Q: The target is a DUF4136 domain-containing protein from Gammaproteobacteria, possibly just one domain of it: MITRYHLTALISGLTLLLSVPVNSQVFPRGNGLSLSGVNQFDLYVQLSDWQDINADQTEFRRQALEALATRLASVGITRRSASRDYLLCNVRATQSNGLVAYTTTPEYWNLRSTDVHTLLWQNEAIAIVDQAEFSTELVASACADHIMAEWSKWNPAT

The starting design is a 69-residue minibinder: NMTKKEILDALLEAFLERLPKDAEVSVSSSPDGDRHEKVVRYKPDGRKYEAVLVATPKAVTLTNSERDN

Predicted structure:
Amino acid sequence: MITRYHLTALISGLTLLLSVPVNSQVFPRGNGLSLSGVNQFDLYVQLSDWQDINADQTEFRRQALEALATRLASVGITRRSASRDYLLCNVRATQSNGLVAYTTTPEYWNLRSTDVHTLLWQNEAIAIVDQAEFSTELVASACADHIMAEWSKWNPAT
Amino acid sequence: NMTKKEILDALLEAFLERLPKDAEVSVSSSPDGDRHEKVVRYKPDGRKYEAVLVATPKAVTLTNSERDN
Repeated sequence: MITRYHLTALISGLTLLLSVPVNSQVFPRGNGLSLSGVNQFDLYVQLSDWQDINADQTEFRRQALEALATRLASVGITRRSASRDYLLCNVRATQSNGLVAYTTTPEYWNLRSTDVHTLLWQNEAIAIVDQAEFSTELVASACADHIMAEWSKWNPAT
Repeated sequence: NMTKKEILDALLEAFLERLPKDAEVSVSSSPDGDRHEKVVRYKPDGRKYEAVLVATPKAVTLTNSERDN
């Protein structure tokens, strides 16, 4: 009973992280997103709300970034530090009662200047896994697969 | 304690509580051995969204995406 109420409260909190698209952002309807012919952009991973996770946050972020880069490279998308476009994989995670609950929010941005970043696209997912299954590969796959699905809409096989 | 199916049902319930009351909601199930799936289709701002909720022995996921239809 207590465990069920705690998990329900956690799940309810996670659903609050799912946002309706911001009013000033239109995805994918002409908000400046174009992935046609795109084969490189920069990559970042950000970890937030890293509560009670039995994994070093700095090392997890590094490994998740490597996994993300590897997965995107497998479809021909190269990480490029000089690119003005970048994918930011936002991750929030908490552990309770042998479960890890986390969100992944891949965001595609264009950096127009040092102080001007434009969000062009994002997606959101919630996942709950047994603690032993939580991994950098799960996080990286969630972010990569969302952007690759969107990328495929712009780059259909002919 | 809770099975992945029970977690899926709790996640679905919590998600449905967050939807606008004027959203068009349909829920379907695709029972298959160790995999349970619920699909929620809704239109909170006139755009079509689909949330796919999946429970497997390893994970429960909710993936939300806009549909072009």

How does it sit on the target?

A: All structures and binding outcomes here come from computation, not measurement. The binder's fourth strand pairs with a target strand, V60 and L62 making backbone hydrogen bonds to target I128 and I126. Along its first helix, I7, A10, L11, A14, F15 and R18 lie against the target's largely hydrophobic N-terminal helix, with I7 and L11 also reaching the target strand. Binder K4 forms a salt bridge with target D130, and binder K58 rests against target E133.

Q: What does L to Y at position 11, in the binder's first helix, do?

A: Predicted affinity is about unchanged, so the parent sequence stays. Leucine touches target I11 and I126, while tyrosine keeps I126 and trades I11 for L18. The binder resettles, gaining contacts with target Q25 and V26 and losing some along the target helix, including that of binder F15. The gains and losses may cancel.

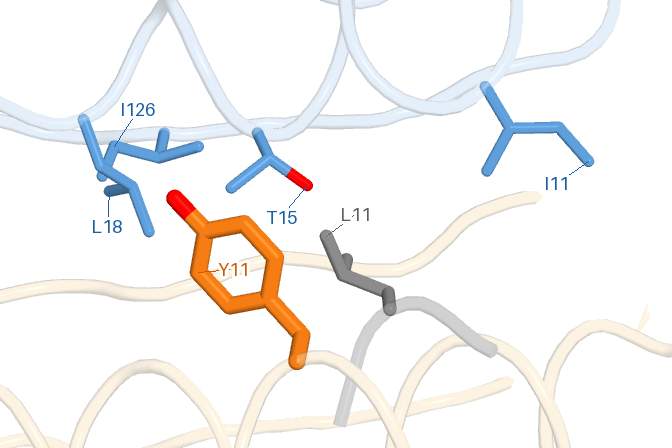
L to Y at position 11, with the old side chain gray, the new one orange, and target I11, T15, L18 and I126 blue. The close-ups each come from a single predicted structure, whose polar contacts are dashed; only those that persist from model to model count as bonds in the text.

Q: And R to E at position 47, on the third strand?

A: Computed binding goes down sharply. Arginine only grazes target V26 and F27, glutamate makes no lasting contact, and binder K58 leaves target E133. The edit reverses the charge and shortens the side chain, but such faint contacts do not explain so large a drop.

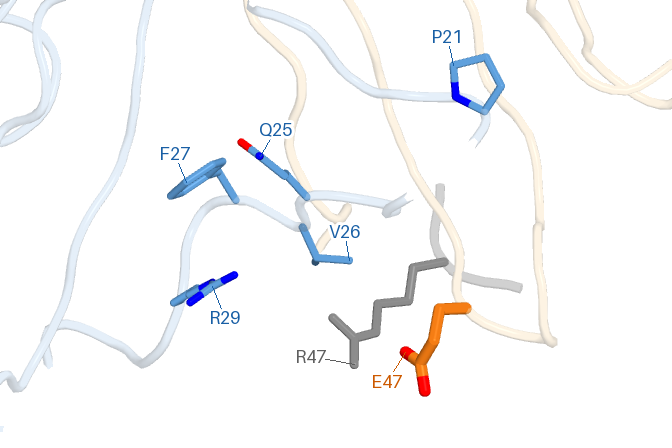
R to E at position 47, with target P21, Q25, V26, F27 and R29.

Q: What about L to I at position 11?

A: This candidate ranks far worse. Leucine's contacts with target I11 and I126 give way to a light brush with I11 and I128. Isoleucine branches right beside the backbone, whereas leucine and the tolerated tyrosine branch farther out, so shape and reach toward I126 probably matter more than hydrophobicity alone.

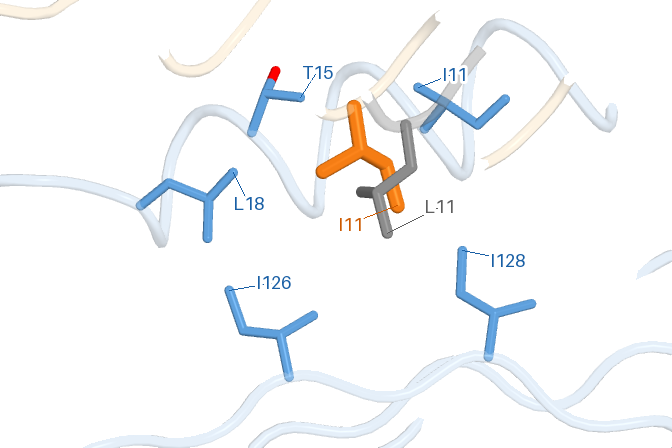
L to I at position 11, with target I11, T15, L18, I126 and I128.

Q: One turn along that helix, how does F to R at position 15 fare?

A: The candidate is much less likely to bind, by the model. Phenylalanine lies against target L18, and with arginine the binder cannot be placed reliably. A charged group plausibly suits these nonpolar surroundings poorly.

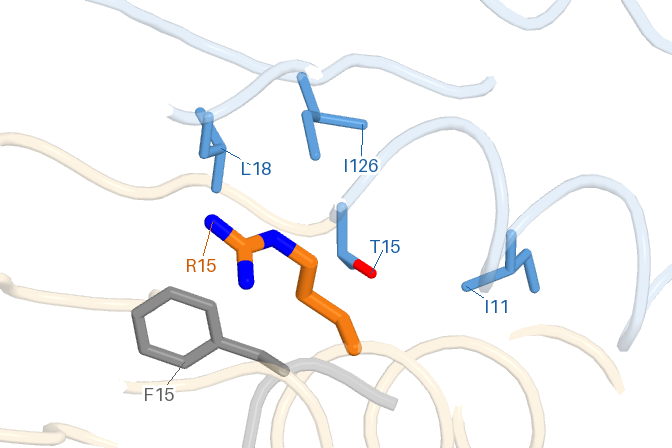
F to R at position 15, laid onto the parent's pose, with target I11, T15, L18 and I126.

Q: What follows from T to Q at position 61, on the fourth strand?

A: Predicted affinity decreases steeply. Threonine sits against target A127, between the two binder residues that pair with the target strand, and glutamine leaves the docking uncertain. Threonine's short, branched side chain favors strands, so it may help hold this pairing in shape.

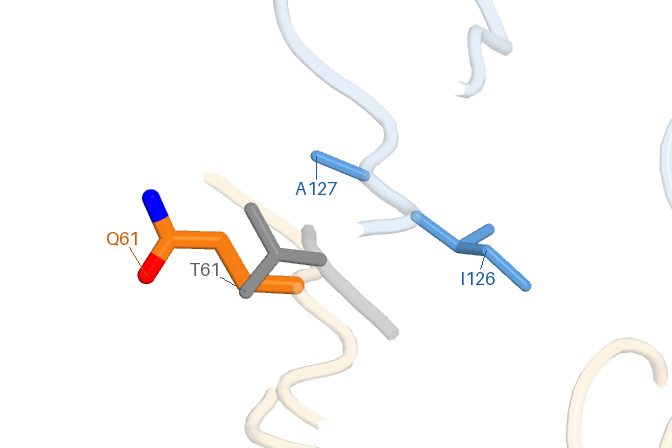
T to Q at position 61, with target I126 and A127.

Q: And K to P at position 4, near the start of the first helix?

A: It is expected to reduce affinity greatly. Lysine's salt bridge with target D130 disappears, and proline finds no stable partner. The binder moves, picking up contacts with target I2 and I126 but losing others with L16, L18 and E133. Both the missing charge and proline's constraint on the backbone could contribute.

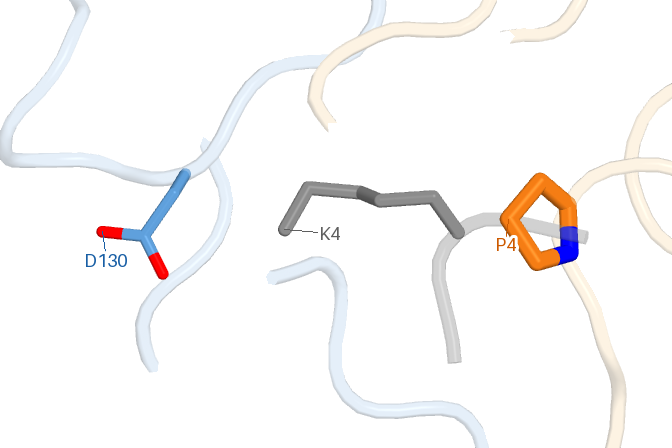
K to P at position 4, with target D130.

Q: What happens with R to A at position 47?

A: Computed binding again goes far down. Arginine's light touch on target V26 and F27 is replaced by a complex too uncertain to read. Since neutral alanine also fares badly, glutamate's negative charge is unlikely to be the whole story. Arginine itself seems to supply something.

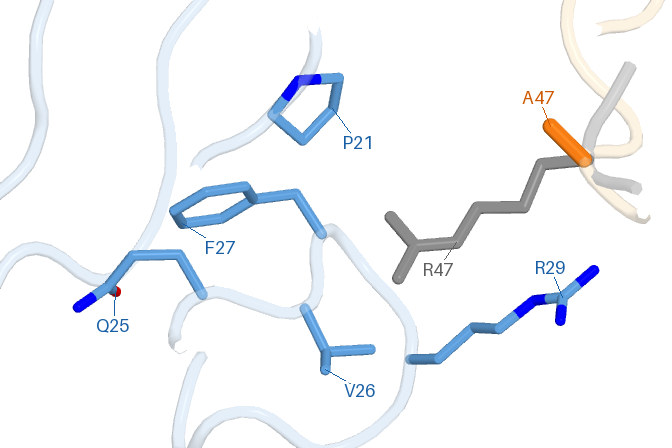
R to A at position 47, laid onto the parent's pose, with target P21, Q25, V26, F27 and R29.

Q: How about F to G at position 15?

A: The candidate ranks much worse. Glycine cannot replace the ring's contact with target L18. The binder repositions, gaining contacts with target P28, G30 and E124, while binder L11, R18 and K58 lose partners. Together with the arginine result, this suggests that position 15 needs nonpolar bulk, perhaps partly to support the binder's own fold.

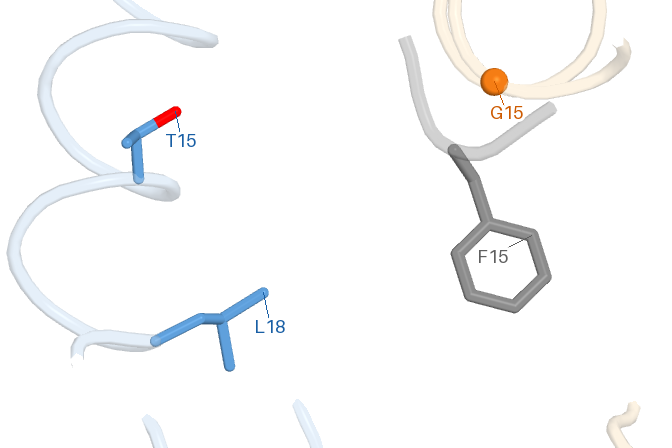
F to G at position 15, with target T15 and L18.

Q: What does E to F at position 66, on the fourth strand, bring?

A: Predicted affinity hardly moves, and the starting design remains the parent sequence. Glutamate skims target P28, R29 and K153, while phenylalanine settles against P28 alone. Better nonpolar contact may be offset by losing a negative charge near two positive residues.

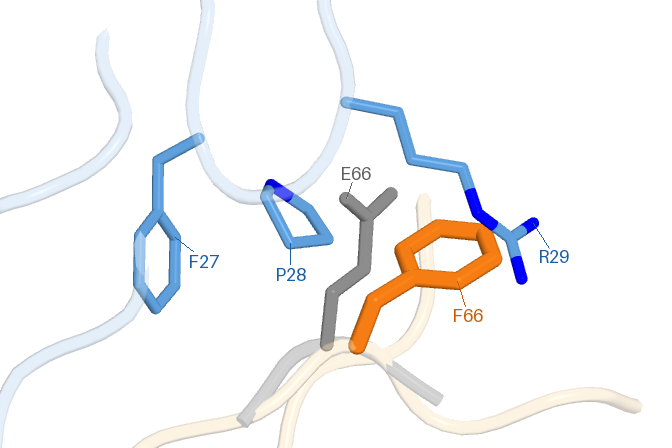
E to F at position 66, with target F27, P28 and R29.

Q: And Y to F at position 49, on the third strand?

A: Predicted affinity increases, and this candidate becomes the parent sequence. Tyrosine has no consistent contact with the target, but phenylalanine nestles against V26, F27 and P28 in a target loop. Removing the hydroxyl probably lets the ring enter this nonpolar patch without burying a polar group. The gain comes even though binder K58 loses target E133.

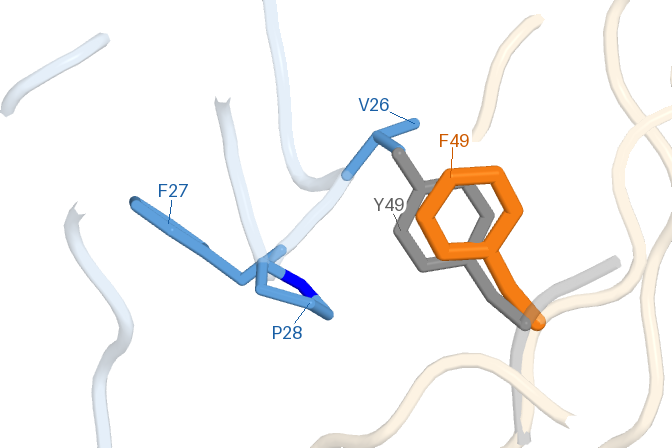
Y to F at position 49, with the old binder laid onto the new pose, beside target V26, F27 and P28.

Q: With F49 in place, what does V to Q at position 60 do?

A: It is expected to reduce affinity severely. Valine, on the fourth strand, both hydrogen-bonds to target I128 through the backbone and leans on its side chain. With glutamine, no dependable arrangement emerges. Glutamine could make the same backbone bond, so the likely loss is valine's nonpolar fit and preference for strands.

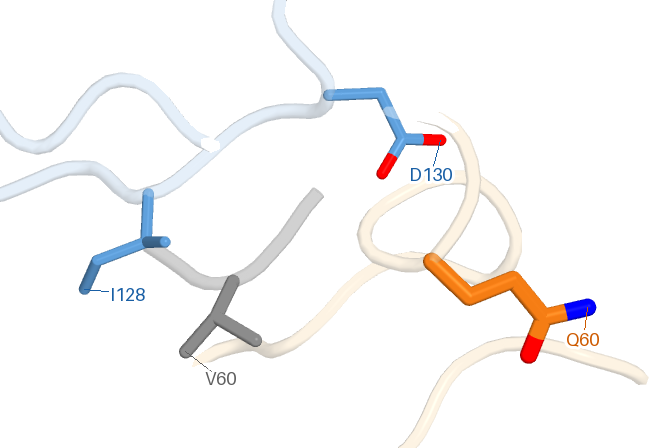
V to Q at position 60, laid onto the parent's pose, with target I128 and D130.

Q: What about R to Y at position 47?

A: By the model, this candidate is far less likely to bind. In the current parent sequence arginine just brushes target P28, and with tyrosine the binder's placement is unresolved. Bulk evidently does not substitute for arginine. Its charge or hydrogen-bond donors may matter, though its contacts here do not show how.

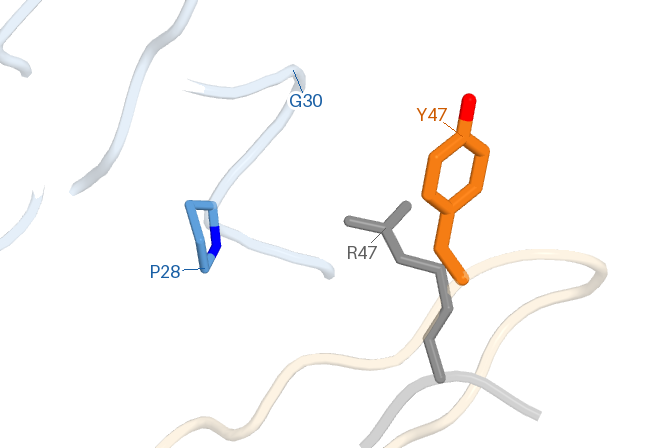
R to Y at position 47, laid onto the parent's pose, with target P28 and G30.

Q: How does P to Y at position 44, on the second strand, turn out?

A: Computed binding goes up, and the edit joins F49 in the parent sequence. Both proline and tyrosine touch target V26, but binder R47 now hydrogen-bonds to the backbone of target P28 and G30. The benefit may therefore be partly indirect, with the edit helping arginine reach the loop. Glutamate, alanine and tyrosine at 47 could not donate that set of bonds.

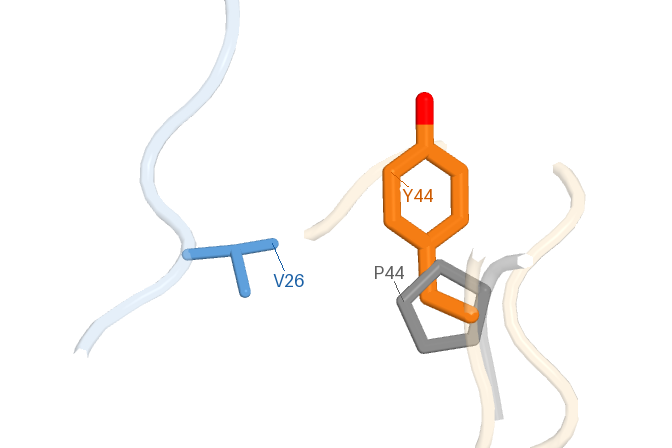
P to Y at position 44, with target V26.

Q: And P to L at position 57, in the loop before the fourth strand?

A: It ranks far worse. Proline makes only a glancing contact with target D130, and the leucine candidate has no trustworthy docked position. That contact explains little, but proline's rigidity may shape the turn into the pairing strand.

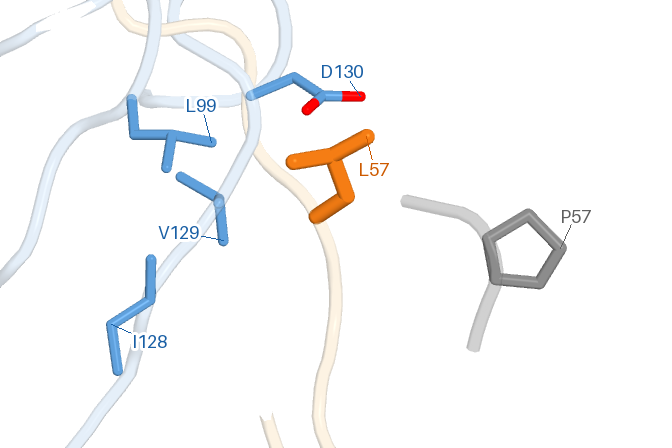
P to L at position 57, laid onto the parent's pose, with target L99, I128, V129 and D130.

Q: What comes of N to L at position 64, on the fourth strand?

A: Predicted affinity decreases. Asparagine touches target F27 and makes hydrogen bonds with N123 and the backbone of E124. Leucine keeps F27 and adds L18 and V20, but those bonds vanish. As the binder slides, its E6 gains a salt bridge with target R4, while its R18 loses target Q25 and a salt bridge with E124. The new contacts apparently do not repay the lost polar ones.

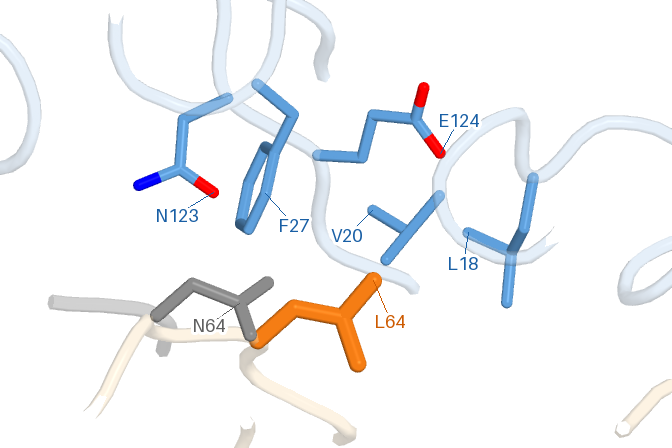
N to L at position 64, with target L18, V20, F27, N123 and E124.

Q: What about A to F at position 14, in the first helix?

A: Computed binding stays roughly level, and the edit is not kept. Alanine scarcely reaches target L18, whereas phenylalanine lies against I11 and T15. The binder adjusts, its M2 trading target L10 for T3, R4 and L7. Binder R18 loses its salt bridge with target E124, and binder L62 loses side-chain contact with target I126, which may cancel what the ring adds.

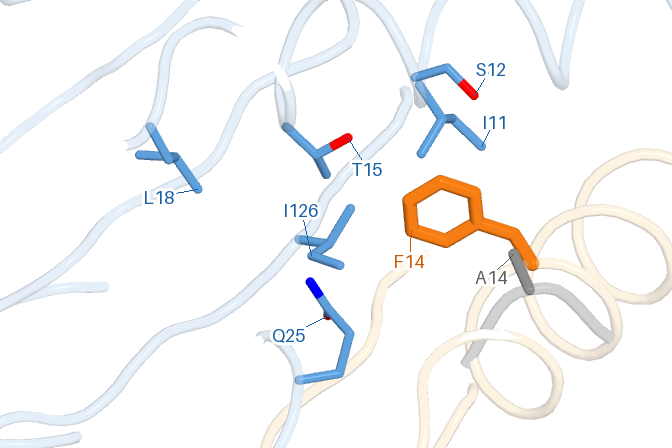
A to F at position 14, with target I11, S12, T15, L18, Q25 and I126.

Q: Which design is best overall?

A: The one with Y to F at position 49 and P to Y at position 44, which ranks far better than the start and has a confidently predicted interface: NMTKKEILDALLEAFLERLPKDAEVSVSSSPDGDRHEKVVRYKYDGRKFEAVLVATPKAVTLTNSERDN

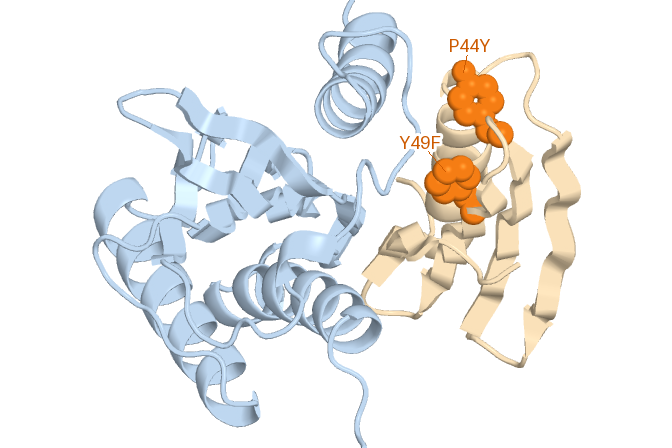
The final complex, with the target pale blue, the binder pale orange, and the side chains that differ from the start as orange spheres.

Q: What does this target want from a binder?

A: The predictions favor a strand paired with target I126 to D130 through binder K58, V60 and L62, with short, branched side chains at 60 and 61 and proline at 57 leading in. They favor salt bridges from binder K4, R18 and K58 to target D130, E124 and E133 respectively, and asparagine at 64 for hydrogen bonds to target N123 and E124. On the helix, position 11 suits leucine or tyrosine reaching target I126, and position 15 suits phenylalanine, although it has no clear target contact in the final complex.

Both predicted gains arise at the target's V26 to G30 loop. It suits a ring without a hydroxyl at binder position 49, tyrosine at 44, and arginine at 47 to bond with its backbone.

The predictions argue against replacing R47, and against glutamine at 60 or 61, proline at 4, isoleucine at 11, arginine or glycine at 15, and leucine at 57 or 64. Adding nonpolar contact is not enough in itself, since phenylalanine at 14 or 66 leaves computed binding about where it was.